Substitutions in a minibinder against a Schistosoma curassoni gelsolin-like protein

The starting design was a 65-residue, three-helix minibinder, and it had no reliably predicted position on its target, a gelsolin-like domain-containing protein from Schistosoma curassoni. All structures and binding changes described here came from computation, and none was measured.

Target sequence (possibly one domain of the protein): MFHLSVEESGLQEEAWCSVLNTHCPRLFVWRVEKFKIRPVNENDYGHFFNGDSYIVLNIYSKGRGLGYDVHSWVGSKSTPEEYTTAVYKTVELDAVLDNQAVQHREVEQYESCLFKSYFSCFR

Starting binder sequence: SDEPEKKMFELIEYFIKSYKTFSPETKEKLLDRFEPIIPEIENPEMKEILSALIELLESFSRRNR

Computed backbone of the complex, before any changes:
């Protein structure tokens, strides 16, 4: 599937269908697993393992529409493959969102206040 | 040493900061920096990642119009 354009690849990603069907504020968290992403259980939100990379999408109200903050989070022991996959998937997601997302890079131990604000119990 | 992987991370960092505002000149500079790295990578999964990033760079030229 790596021969597909970003646009074609995004149309085939099931995770992005859930995003496009969301019409209200919502928080999504995915963990990178090899060259794929998997949803994180809501019970585990705020718990980021140092060996992994994650993608977080916050959908918020912006005027009469929606705004999108996309964060790639990199753990201190995350592999190059995982981080690169996270970056690729965040660009793919932005393309699906018609380039409306604001991209944020989050590094373990140096997360932004905005990122931390999404989670009631951040680890 | 892990010089090619270091170059890859540096390029990815620059890419994510800039990709929405790429000039044709910036895009060409990034391609020039990526292309020599691929033959030096032994890990085939990493080669796939770099190839995908090159295709992303090329696809953004079609979108920045």
């Amino acid at each position: 599937m790596f021969h597909l354009s970003v646009e074609e690849s995004g149309l085939q990603e099931e995770a992005w269908c859930s995003v496009l069907n969301t019409h209200c504020p919502r928080l999504f968290v995915w963990r990178v697993e090899k060259f794929k992403i998997r949803p994180v259980n809501e019970n585990d939100y705020g718990h980021f393992f140092n060996g992994d990379s994650y993608i977080v999408l916050n959908i918020y109200s912006k005027g009469r529409g929606l705004g999108y903050d996309v964060h790639s989070w990199v753990g201190s022991k995350s592999t190059p493959e995982e981080y690169t996959t996270a970056v690729y998937k965040t660009v793919e997601l932005d393309a699906v969102l018609d380039n409306q997302a604001v991209q944020h890079r989050e590094v373990e131990q140096y997360e932004s206040c905005l990122f931390k604000s999404y989670f009631s119990c951040f680890r | 040493s892990d010089e090619p992987e270091k170059k890859m991370f540096e390029l990815i960092e620059y890419f994510i900061k800039s990709y929405k505002t790429f000039s044709p000149e910036t895009k060409e500079k990034l391609l020039d920096r990526f292309e020599p790295i691929i033959p030096e990578i032994e890990n085939p999964e990493m080669k796939e990642i770099l190839s995908a990033l090159i295709e992303l760079l090329e696809s953004f030229s079609r979108r920045n119009r």

The first mutant combined E13M in helix 1 with M46D in helix 3, at positions with no assignable contacts. Its affinity was estimated to be lower than that of the starting design, which stayed the lead. It too failed to settle on the target, so no contact could explain the decline.

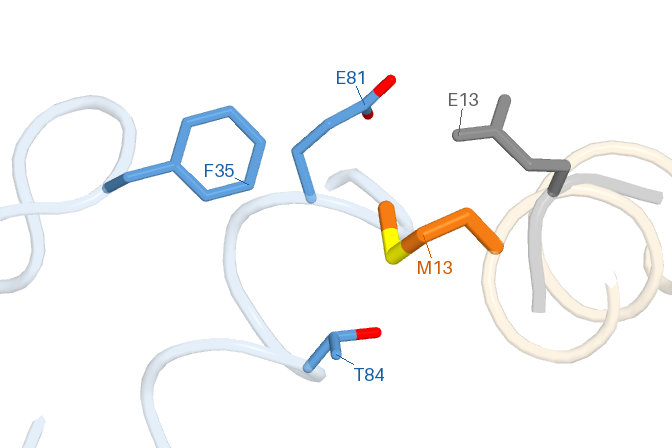
E13M near target Phe35, Glu81 and Thr84, with the old binder laid onto the new pose; in close-ups the old side chain is gray, the new one orange and the target's residues blue. In every panel, a dashed line is a polar contact in that particular model; the discussion ignores those that don't recur across predictions.

The next mutant carried K17F in helix 1 and Y19R in the following loop, again with no known prior contacts. After these substitutions, predicted affinity was higher, and the mutant became the current lead. The binder now had a defined position. Its Phe17 lay against target Ser72, Val87, Gln103, His104 and Arg105, while its Arg19 rested on target Val91, formed a salt bridge with Asp94 and hydrogen-bonded to Gln103. A ring covering the strands and a charge pair nearby plausibly anchored it, though their shares could not be separated.

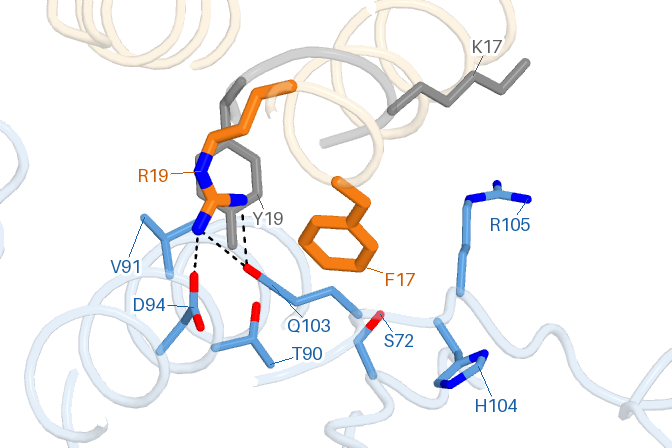
K17F and Y19R with target Ser72, Thr90, Val91, Asp94, Gln103, His104 and Arg105.

F9L replaced a helix 1 ring that had touched target Tyr83 and Thr84. Predicted affinity went up, and the substitution was kept. Leu9 retained only the Tyr83 contact, but binder Glu13 gained a hydrogen bond to target Tyr83, Met46 reached target Thr84, and Ile49 reached target Glu81. Binder Ile16 left target Val87. The smaller side chain may have let both helices seat better.

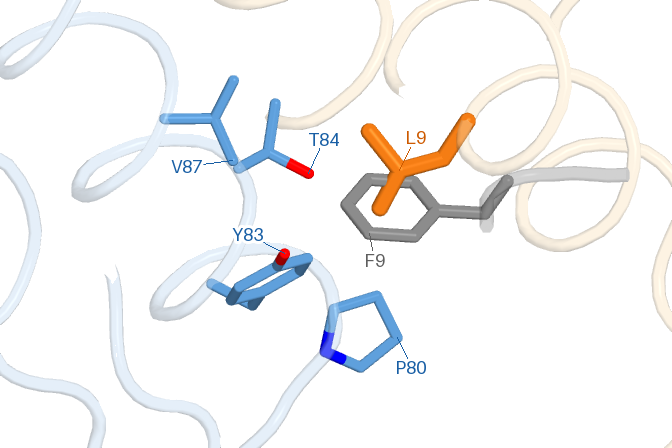
F9L with target Pro80, Tyr83, Thr84 and Val87.

M46E and L56E were made together in helix 3, where Met46 had touched target Pro80, Glu81 and Thr84, and Leu56 had touched target Tyr88, Val91 and Glu92. The predicted outcome was a large decline, and the current lead stood. The binder no longer docked reliably. Both substitutions put a carboxylate on a greasy contact near a target glutamate, so either could have brought repulsion and a cost for shedding water.

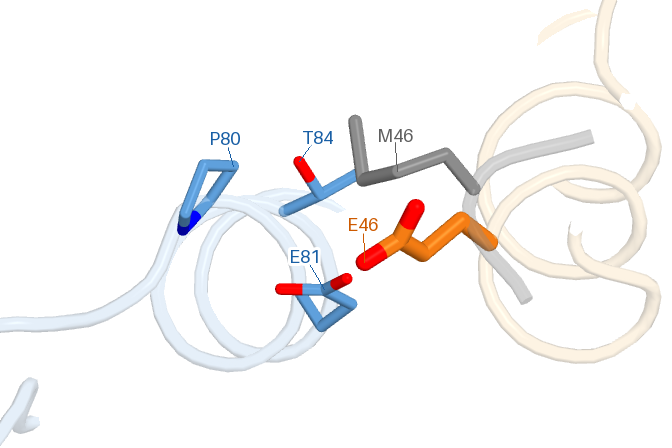
M46E with target Pro80, Glu81 and Thr84, the mutant laid onto the earlier design's pose.

K20H and L53E were evaluated next. Lys20, in the loop, had formed a salt bridge with target Asp94 and hydrogen bonds to Asn99 and the Ala101 backbone; Leu53, in helix 3, had rested on target Tyr88 and Val91. The computed effect was strongly unfavorable, and the pair was dropped. No dependable placement remained. Histidine is shorter than lysine and mostly uncharged, and glutamate suits a hydrophobic patch poorly, so either might have been responsible.

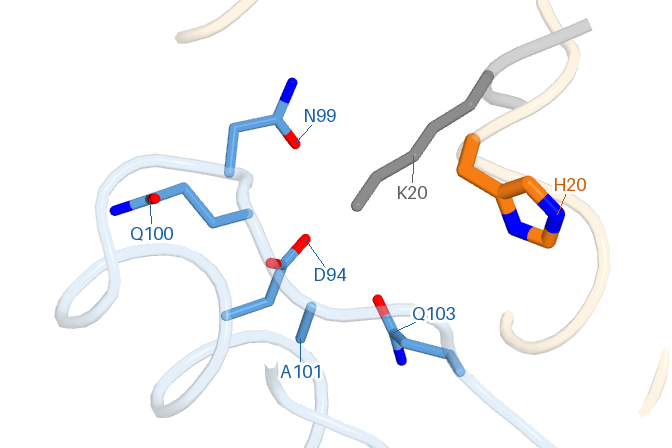
K20H with target Asp94, Asn99, Gln100, Ala101 and Gln103, the mutant laid onto the earlier design's pose.

K20T altered the same lysine, alongside I49Y in helix 3, where isoleucine had touched target Phe35, Glu81 and Thr84. Affinity was estimated to be far below that of the current lead, which was retained. The docking was again uncertain. Threonine could not replace lysine's charge or reach, and tyrosine may have crowded the interface. Both mutants lacking a positive charge at position 20 had fared badly, but each carried a second substitution.

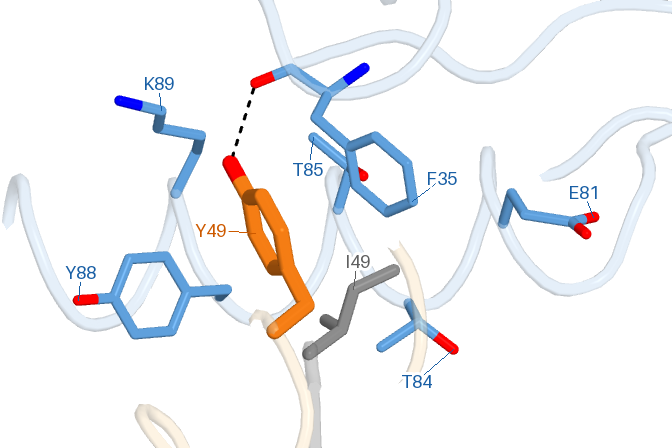
I49Y with target Phe35, Glu81, Thr84, Thr85, Tyr88 and Lys89.

E5R reversed the charge of a helix 1 residue with no consistent target contact. Afterward, predicted affinity was much lower, and the mutant was discarded. It had no clear position on the target, a result the contacts did not explain.

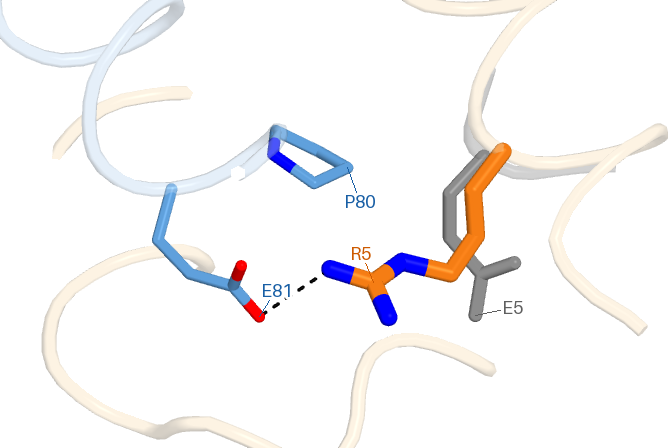
E5R with target Pro80 and Glu81.

I12V in helix 1 and P36A in helix 2 also changed residues that made no lasting contact. Predicted affinity rose, and this mutant became the current lead. Neither new residue engaged the target, although binder Glu13 now touched target Val87. Any benefit was probably indirect: alanine generally suits a helix better than proline, and valine may have adjusted the binder's own packing.

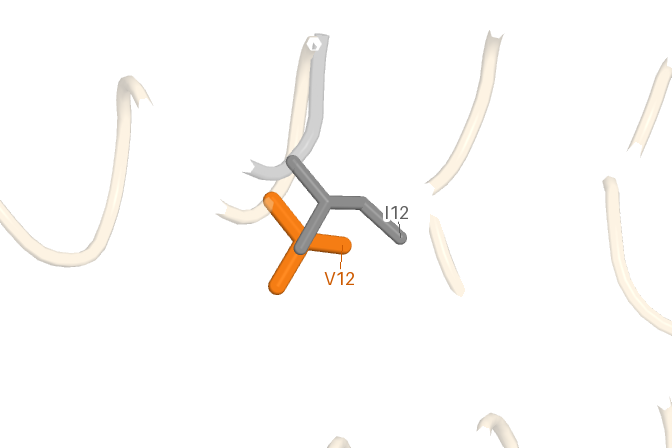
I12V, with no target residue close enough to be drawn.

K20R was paired with N64Q near the end of helix 3. Lys20 had still been bonded to target Asp94 and the backbone of Asn99 and Ala101, while Asn64 had no regular partner. The prediction was essentially no change, and the current lead stayed. Arg20 preserved those bonds, and Gln64 only grazed target Asn99. Elsewhere, binder Glu48 gained a hydrogen bond to the target Met1 backbone, and Phe60 left target Asp94. Either long, positive side chain appeared to serve at position 20.

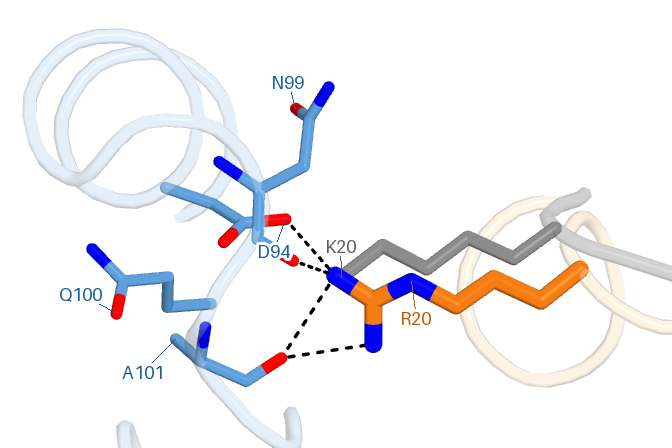
K20R with target Asp94, Asn99, Gln100 and Ala101.

K6Q and F60Y were evaluated together. Lys6, in helix 1, had held no stable contact, and Phe60, in helix 3, had lain against target Asp94, Ala95 and Asn99. The computed effect was neutral, and neither was adopted. Gln6 brushed target Pro80, while Tyr60 hydrogen-bonded to target Asn99 but lost Asp94. The new bonds may merely have replaced bonds to water.

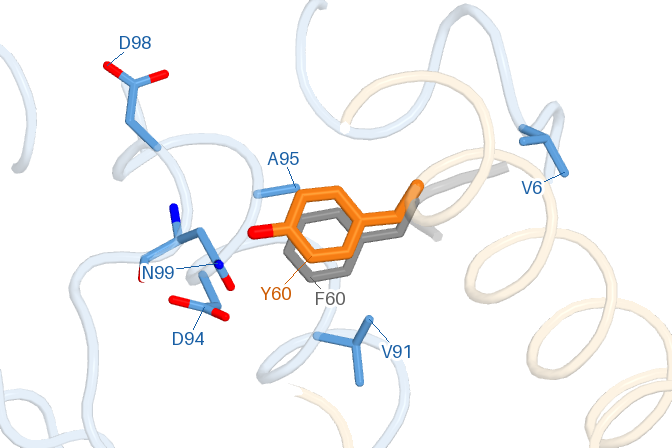
F60Y with target Val6, Val91, Asp94, Ala95, Asp98 and Asn99.

K6E changed that same lysine, and I16A shortened a helix 1 residue that had rested on target Val91. Affinity was estimated to be higher than that of the current lead, and both were carried forward. The binder shifted on the target. Its Glu6 and Leu9 met target Pro80, its Val12 met Thr84, and its Ala16 lightly touched Val87, Val91 and Gln103. Binder Glu13 left target Val87, and Asn43 lost a hydrogen bond to target Glu81, whose like-charged neighbor was now binder Glu5 instead of Glu45. Less bulk at position 16 may have let helix 1 settle differently, though Glu6 could also have contributed.

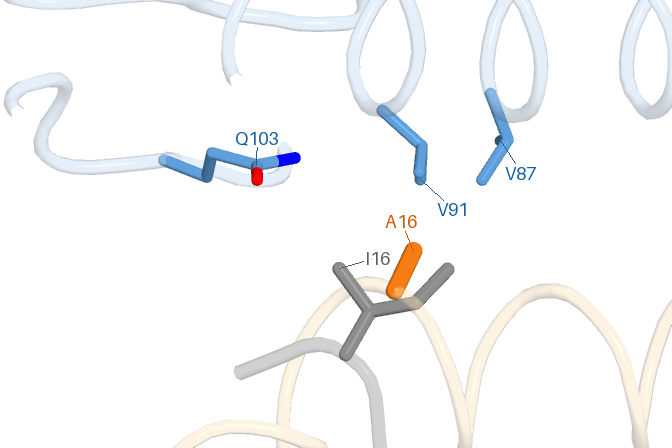
I16A with target Val87, Val91 and Gln103.

I49F and A52M enlarged two helix 3 residues. Both had touched target Tyr88, and Ile49 also Thr84. After the change, predicted affinity was lower, and the pair was set aside. Both still touched Tyr88, with Phe49 trading target Thr84 for Thr85 and Met52 adding target Ser9. The contacts gave no clear cause, but together with I49Y the result suggested that position 49 had little room for a ring.

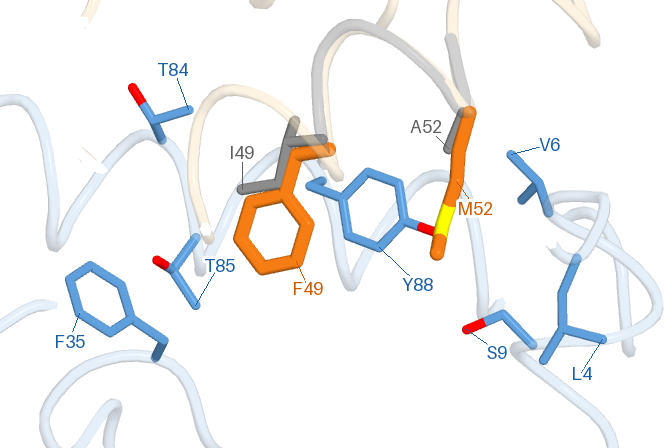
I49F and A52M with target Leu4, Val6, Ser9, Phe35, Thr84, Thr85 and Tyr88.

S51Q and A52K followed in helix 3, where Ser51 had touched target His3 and Ala52 target Tyr88. Predicted affinity went up, making this the current lead. Gln51 only skimmed His3, but Lys52 lay against target His3 and Tyr88 and hydrogen-bonded to target Ser9. Binder Glu5 gained contact with target Glu81, and Ile49 lost target Thr84. Lysine's hydrocarbon stem and polar tip plausibly suited this mixed surface, although its effect was not isolated.

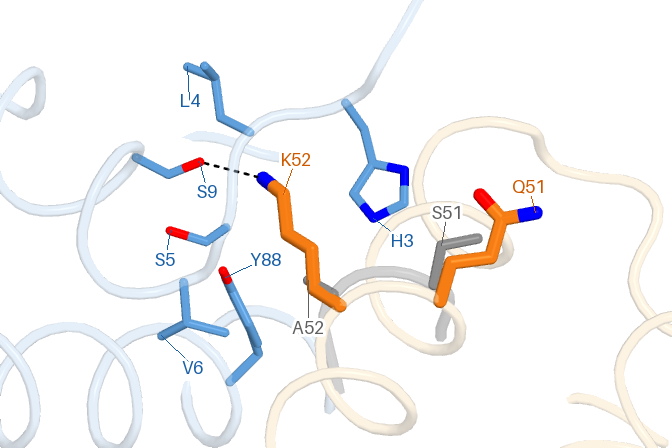
A52K and S51Q with target His3, Leu4, Ser5, Val6, Ser9 and Tyr88.

E5R was then made with K7R, both in helix 1. Glu5 now touched target Pro80 and the like-charged Glu81, while Lys7 had no persistent contact. The predicted outcome was no appreciable change, and the current lead was kept. Arg5 formed a salt bridge with Glu81, and Arg7 stayed unengaged. Binder Met8 gained target Thr84, but Leu9 lost target Pro80 and Phe15 lost target Val91, perhaps offsetting the bridge. The contrast with E5R alone suggested that its effect depended on the surrounding sequence and pose.

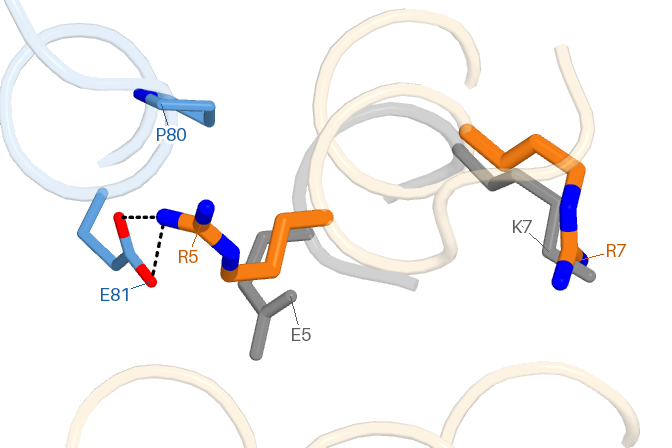
E5R and K7R with target Pro80 and Glu81.

D2N, in the opening loop, and K7R were evaluated at positions with no steady partners on the target. The computed effect was neutral, and neither was retained. The new side chains found no partners either, consistent with mild changes outside the interface.

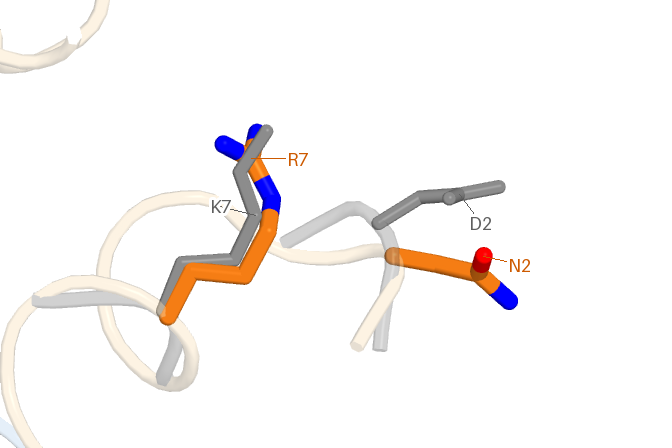
D2N and K7R, with no target residue close enough to be drawn.

F17Q replaced the helix 1 ring lying on target Gln103, His104 and Arg105, and E48S shortened a helix 3 residue that had grazed target His3. Affinity was estimated to be far lower than that of the current lead, which stayed. Neither new residue held a contact. Binder Glu5, Glu6 and Glu13 lost interactions with target Glu81, Pro80 and Tyr83, respectively, although Arg19 and Lys20 gained some with target Asn99, and Ile49 with target Thr84. Losing the ring was the likelier cause, since Glu48 had touched so little.

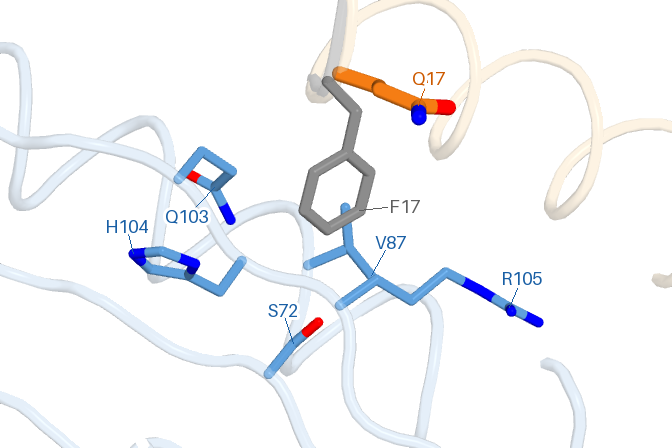
F17Q with target Ser72, Val87, Gln103, His104 and Arg105.

L9W and A16S both fell in helix 1, where Leu9 had touched target Pro80, Tyr83 and Thr84, and Ala16 had brushed target Val87, Val91 and Gln103. After these substitutions, predicted affinity was much lower, and they were not kept. Ser16 made the same light contacts, while Trp9 traded Pro80 for Val87. Binder Glu5, Glu6 and Glu13 lost the same interactions as in the previous mutant, though Lys20, Met46 and Ile49 gained target Asn99, Pro80 and Phe35, respectively. Tryptophan probably displaced helix 1, in keeping with leucine's advantage over phenylalanine, but the serine hydroxyl may also have been costly.

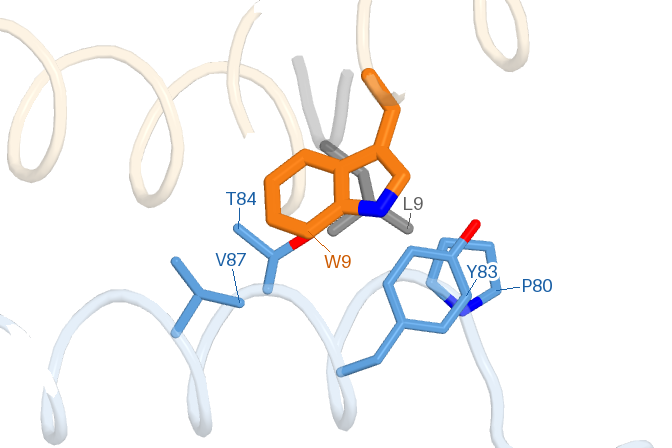
L9W with target Pro80, Tyr83, Thr84 and Val87.

The best design overall was the S51Q and A52K mutant, which also carried K6E, F9L, I12V, I16A, K17F, Y19R and P36A. It was predicted to bind far better than the starting design, with a confidently modelled interface.

Final binder sequence: SDEPEEKMLELVEYFAFSRKTFSPETKEKLLDRFEAIIPEIENPEMKEILQKLIELLESFSRRNR

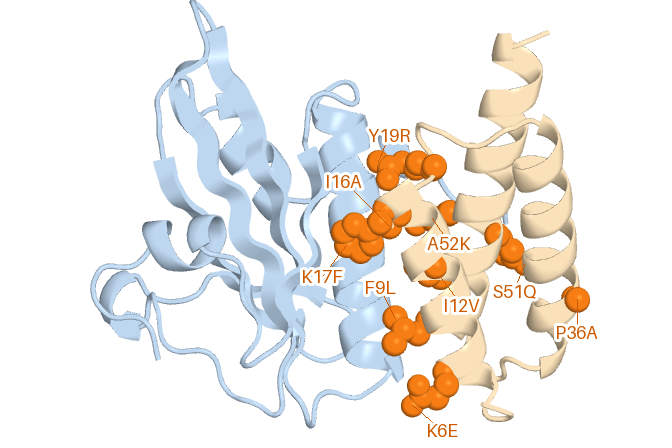
The whole final complex, with the target pale blue, the binder pale orange and side chains that differ from the start as orange spheres.

For this target, the predictions favored covering the helical face from Pro80 to Val91 with modest hydrophobic side chains: binder Leu9, Val12 and a small Ala16 on helix 1, and Met46, Ile49 and Leu53 on helix 3, with Leu56 reaching target Val6. They favored a ring at binder position 17 against target Gln103 to Arg105, and long, positive side chains at 19 and 20 beside target Asp94. Binder Glu13 bridged target Tyr83 and Arg105, and Lys52 linked target Tyr88 with His3 and Ser9.

The predictions argued against rings at binder positions 9 and 49, acids on the hydrophobic face of helix 3, and giving up the ring at 17 or the charge at 20. Most of these preferences were inferred from paired substitutions; the clearest single gain in predicted affinity came from replacing phenylalanine with leucine at position 9.